Researcher: The target is the SipL SPOCS domain-containing protein from Lymphocystivirus, possibly a single domain of it: MIVTEIIHLKPCDMINSFNQVCLDHLRSLRVNKIYKPAGYITDVTHIISISSVICEGTKLSVEISYEINAIKPCDLIDSYSISKLLESGIFVQLEYAHILIIGGILNDEKYVFECCKFSFYDQINFKPLAFRLKKYKGNYIYAIVANHVCKQV

The starting nanobody, numbered sequentially along its chain, is: QVQLQESGGGLVQAGGSLRLSCAASGRTISNFTMGWYRQAPGKERELVATIDSDGETDYADSVRGRFTIARDNAKNTVYLQMNSLNPEDTAVYYCNADEDTDDVFADNEYWGQGTQVTVSS

Every structure and binding verdict here comes from computation, not from experiment.

What does D100->E + N108->S do in the binder's CDR3?

Modeller: D100 rests against the target's K135, while N108 has no stable partner. The variant scores above the starting design and becomes the incumbent. E100 still lies against K135, and S108 adds a hydrogen bond to the target's K134. That bond may help, but neither substitution is tested alone.

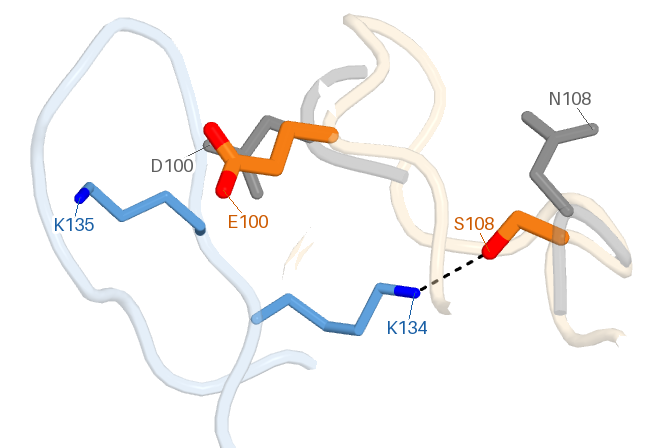
D100->E + N108->S beside target K134 and K135, with old side chains gray, new ones orange and target residues blue. Dashes in these pictures mark polar contacts in a single prediction; the text counts only contacts that most of the models share.

Researcher: And D102->A, in the same loop?

Modeller: D102 leans on the target's Y136. Alanine is predicted to impair binding severely. No reliable complex emerges, so the contacts cannot say why.

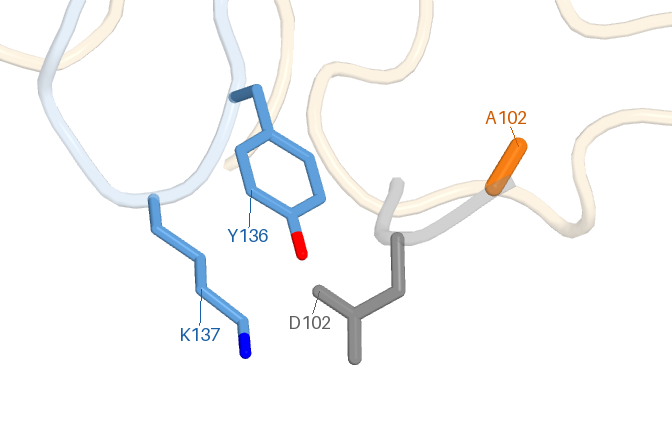
D102->A overlaid on the earlier pose, near target Y136 and K137.

Researcher: What about T33->S + D54->E?

Modeller: T33 in CDR1 grazes the target's K135, and D54 in CDR2 forms a salt bridge with it. This variant is less likely to bind, by the model. Its placement is uncertain, and the loss cannot be assigned to either substitution.

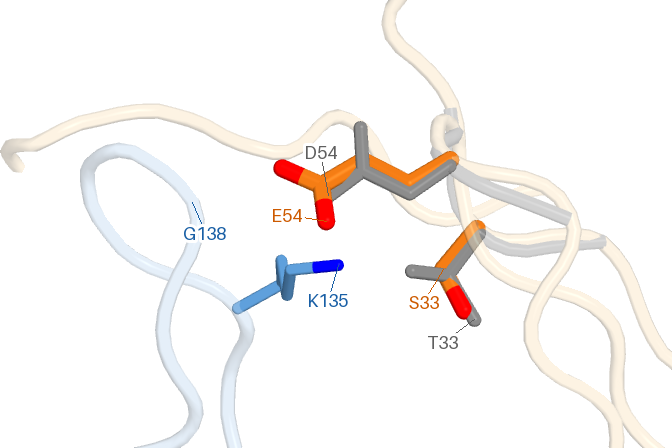
T33->S + D54->E overlaid on the earlier pose, near target K135 and G138.

Researcher: How does S53->W fare in CDR2?

Modeller: S53 only brushes the target's K135. Tryptophan is expected to enhance affinity, and it is carried forward. It lies against K135, N139 and Y140, and its broad ring probably buries surface that serine cannot reach. Nearby, the binder's D52 and D54 lose their salt bridges to K135, and D58 loses contact with target K36. In exchange, N31 gains a backbone hydrogen bond to K135, E100 a salt bridge to it, and E56 a salt bridge to target R30.

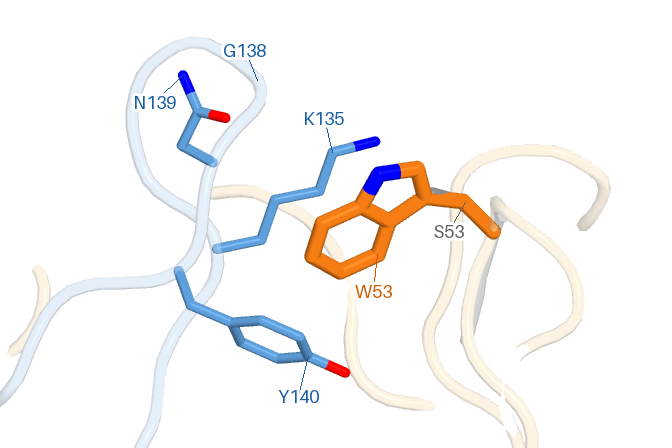
S53->W with the old binder overlaid on the new pose, beside target K135, G138, N139 and Y140.

Researcher: Then N31->S + W53->F?

Modeller: N31 makes that backbone bond to K135, and W53 covers K135, N139 and Y140. The pair scores far below the incumbent. S31 has no lasting contact, F53 reaches only K135, and the E56 and E100 salt bridges disappear. The smaller ring may cover too little, though S31 could share the blame.

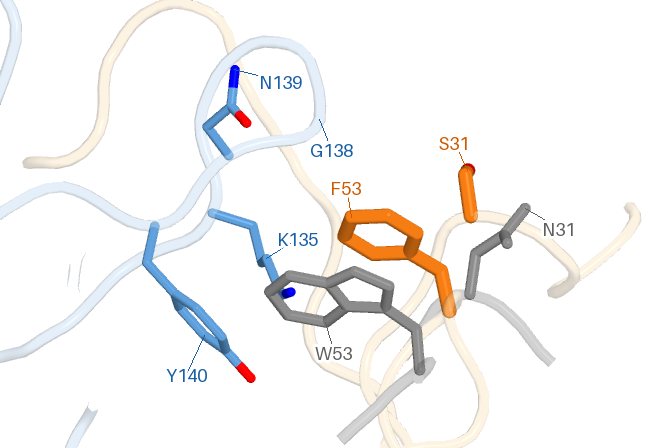
N31->S + W53->F beside target K135, G138, N139 and Y140.

Researcher: What happens with T33->V?

Modeller: In the incumbent, T33 just skims the target's Y140. Valine is predicted to improve binding, so this is the new incumbent. V33 settles against Y140, although E100 loses its salt bridge to K135. Replacing a hydroxyl with a methyl keeps the shape and plausibly suits the aromatic ring better.

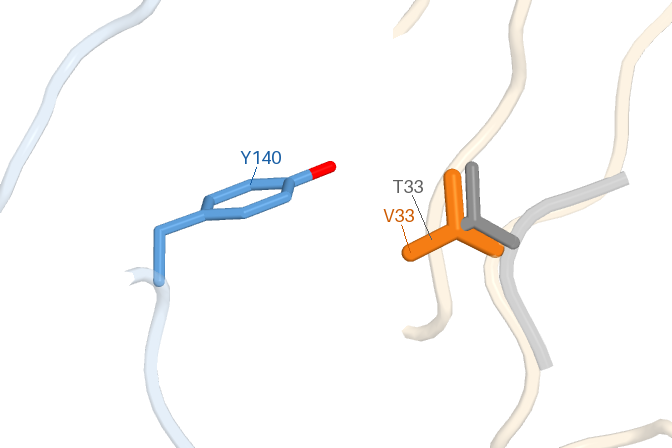
T33->V beside target Y140.

Researcher: And D52->G, back in CDR2?

Modeller: D52 presses against the target's Y140 and hydrogen-bonds to it. The variant scores below the incumbent. Glycine hardly reaches Y140, and the return of E100's salt bridge apparently cannot make up for the missing side chain.

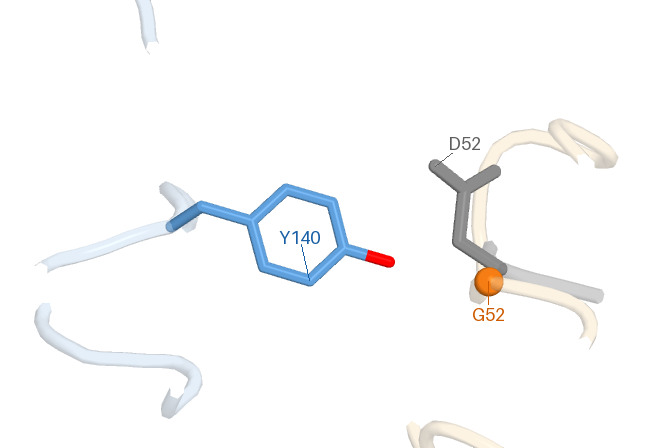
D52->G beside target Y140.

Researcher: What about D52->F?

Modeller: This trades the same Y140 bond for an aromatic ring, and it is expected to reduce affinity sharply. F52 touches target K36, L133 and Y140, and the binder's D54 takes over bonding to Y140. However, V33 loses Y140, T50 its hydrogen bond to K36, and E56 its bridge to R30. The ring seems to crowd out its neighbours. With the glycine result, this suggests the position wants a compact hydrogen-bonding group.

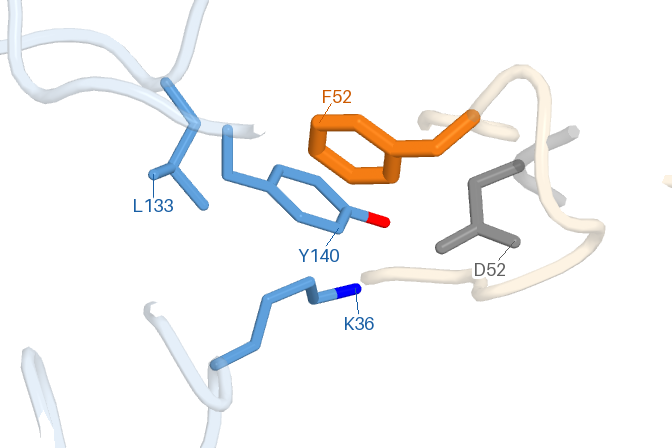
D52->F beside target K36, L133 and Y140.

Researcher: How about V33->D?

Modeller: V33 offers Y140 a nonpolar surface. With aspartate, the nanobody is much less likely to bind, by the model. D33 touches and hydrogen-bonds to Y140, but D52 loses its hold on that tyrosine and T50 its bond to K36. The two carboxylates may repel each other and compete for one partner.

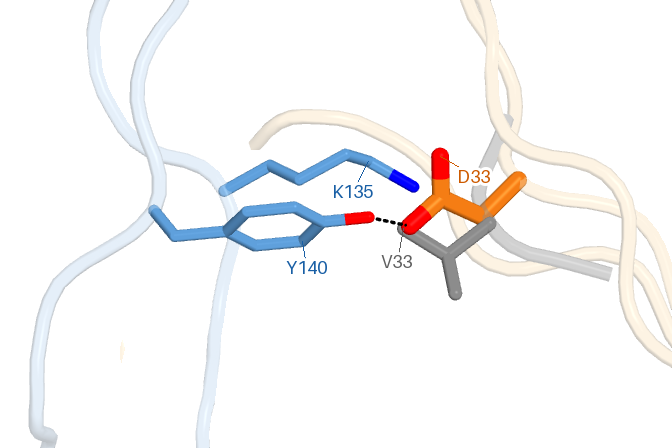
V33->D beside target K135 and Y140.

Researcher: What does D58->L do?

Modeller: D58 in CDR2 lies against the target's K36. Predicted binding is essentially unchanged, and the incumbent stays. Leucine also touches K36, and E100 regains its bridge to K135. Charge at position 58 appears dispensable, perhaps because lysine's hydrocarbon stem can also meet a nonpolar partner.

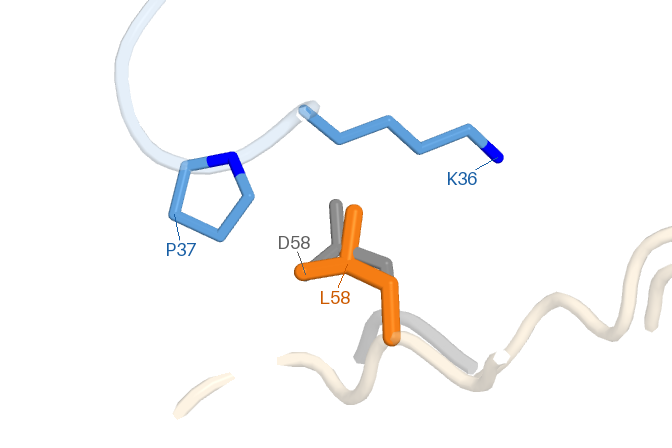
D58->L beside target K36 and P37.

Researcher: And S108->D?

Modeller: S108 hydrogen-bonds to the target's K134. Aspartate scores far below serine. Although an acid might seem a natural match for lysine, D108 makes no steady contact. Neither does the original asparagine, so serine's short hydroxyl may simply fit the geometry better.

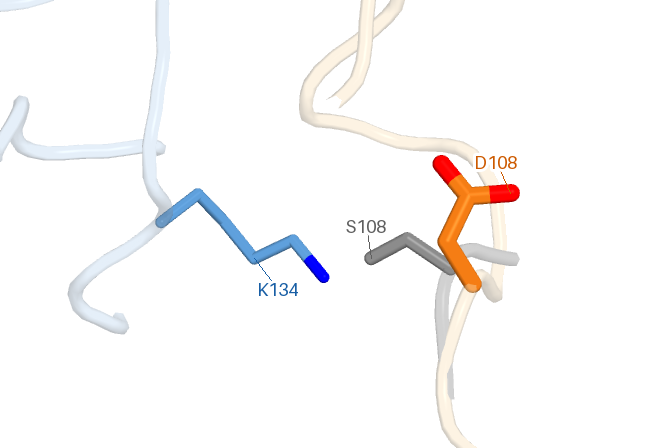
S108->D beside target K134.

Researcher: What about V104->I + F105->L in CDR3?

Modeller: V104 contacts the target's H98, K134, Y136 and A143. F105 sits on a largely hydrophobic strand surface made of F91, H98, I99, L100, A143, I144 and V145. The pair is predicted to impair binding greatly, and no dependable pose results. Both replacements are hydrophobic, so shape or aromaticity probably matters, though their effects cannot be separated.

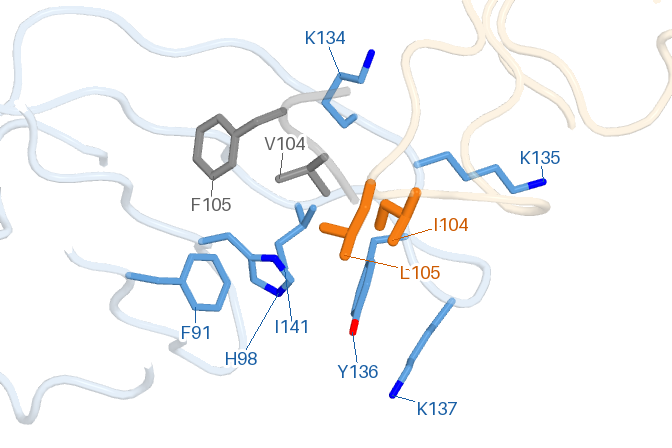
V104->I + F105->L overlaid on the earlier pose, near target F91, H98, K134 to K137 and I141.

Researcher: How does D102->V compare?

Modeller: D102 now makes only glancing contact with target Y136. Valine is expected to reduce affinity substantially. As with alanine, the complex cannot be placed with confidence. So light a contact does not explain this, and the aspartate may instead support the loop's shape or its attraction to this lysine-rich region.

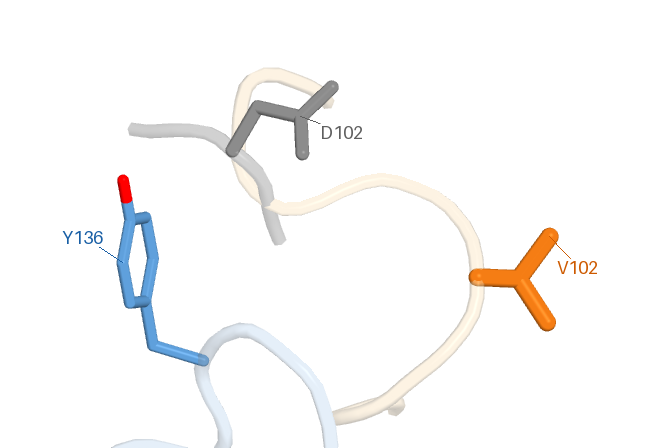
D102->V overlaid on the earlier pose, near target Y136.

Researcher: And W53->S, with V33 in place?

Modeller: W53 spans the target's K135, N139 and Y140. The reversion falls far below the incumbent's score. S53 hydrogen-bonds to K135, and D52 and D54 recover their bridges to it. But V33 shifts from Y140 to K135, N31 loses its backbone bond, and E56 loses R30. This single substitution supports the idea that tryptophan holds the surrounding contacts in place.

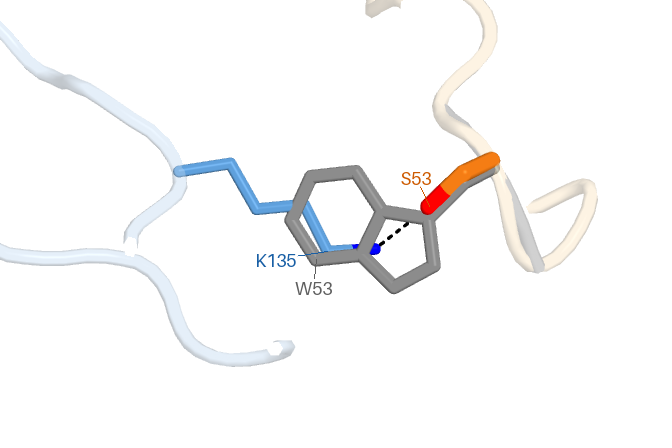
W53->S with the old binder overlaid on the new pose, beside target K135.

Researcher: What happens with D98->L?

Modeller: D98 in CDR3 forms salt bridges with both R132 and K134 of the target. By the model, the leucine variant is far less likely to bind. L98 still touches K134, W53 gains target G138, and the binder's A106 adds a backbone bond to K134. These evidently do not replace a negative charge shared by two positive partners.

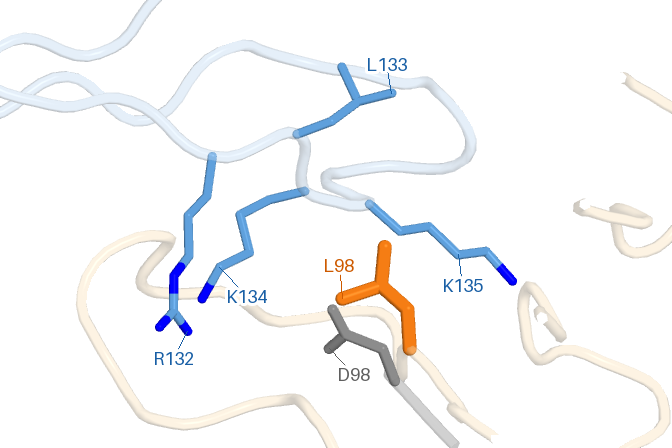
D98->L beside target R132, L133, K134 and K135.

Researcher: How about V33->M?

Modeller: V33 rests on the target's Y140. Methionine scores about level with it, so valine is retained. M33 keeps Y140 and also reaches K134, without evident benefit. Nonpolar character seems to count for more here than length.

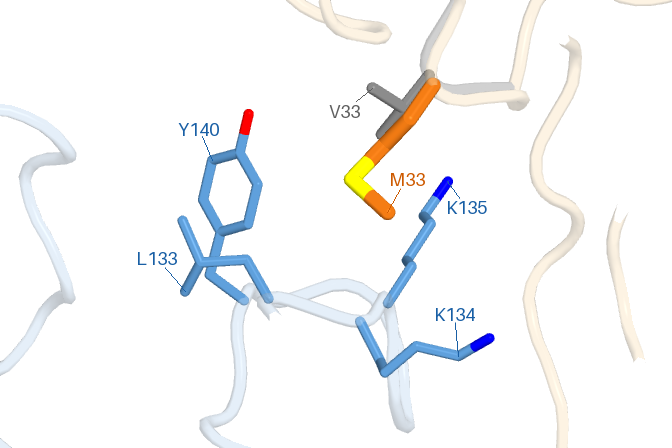
V33->M beside target L133, K134, K135 and Y140.

Researcher: And E100->M + T101->S?

Modeller: E100 lies along the target's K135, Y136 and K137, hydrogen-bonding to the backbone of K137 and G138. T101 makes a backbone-to-backbone bond with K135. The variant is predicted to impair binding heavily, and it has no trustworthy pose. Methionine cannot reproduce the carboxylate's bonds, which is a plausible cause, but serine might also loosen the loop.

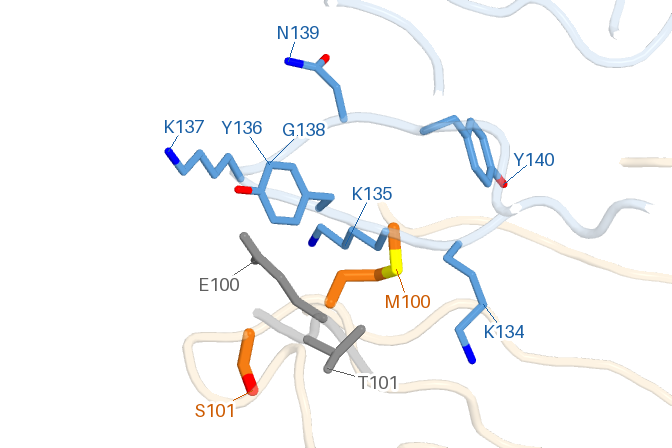
E100->M + T101->S overlaid on the earlier pose, near target K134 through Y140.

Researcher: Which design comes out best overall?

Modeller: The one carrying T33->V + S53->W + D100->E + N108->S. It scores far above the start, with moderate confidence in its predicted interface. Its sequence is: QVQLQESGGGLVQAGGSLRLSCAASGRTISNFVMGWYRQAPGKERELVATIDWDGETDYADSVRGRFTIARDNAKNTVYLQMNSLNPEDTAVYYCNADEETDDVFADSEYWGQGTQVTVSS

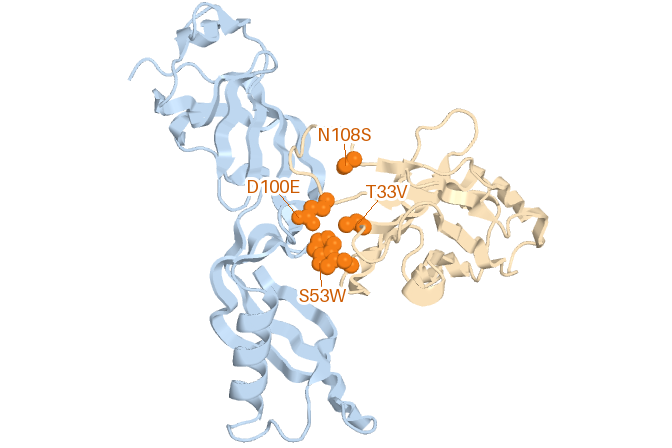
The whole final complex, with the target pale blue, the binder pale orange and side chains that differ from the start as orange spheres.

Researcher: What does this target want from a binder?

Modeller: The predictions favor three groups of contacts. Around the target's K135, N139 and Y140, they favor tryptophan at binder position 53, valine or methionine at 33, and a compact aspartate at 52. Along the basic stretch from R132 to K137, they favor D98 for salt bridges, S108 for K134, and the E100 and T101 pair for bonds to the target backbone. Over the hydrophobic strands, they favor keeping V104 and F105 together.

Position 58 accepts aspartate or leucine, whereas D102 is best kept despite its slight contact. The predictions argue against a small residue at 53, glycine or a bulky ring at 52, and nonpolar residues at 98 or 102. They also disfavor aspartate at 33 or 108, so an acid needs a well-placed partner even on this positively charged surface.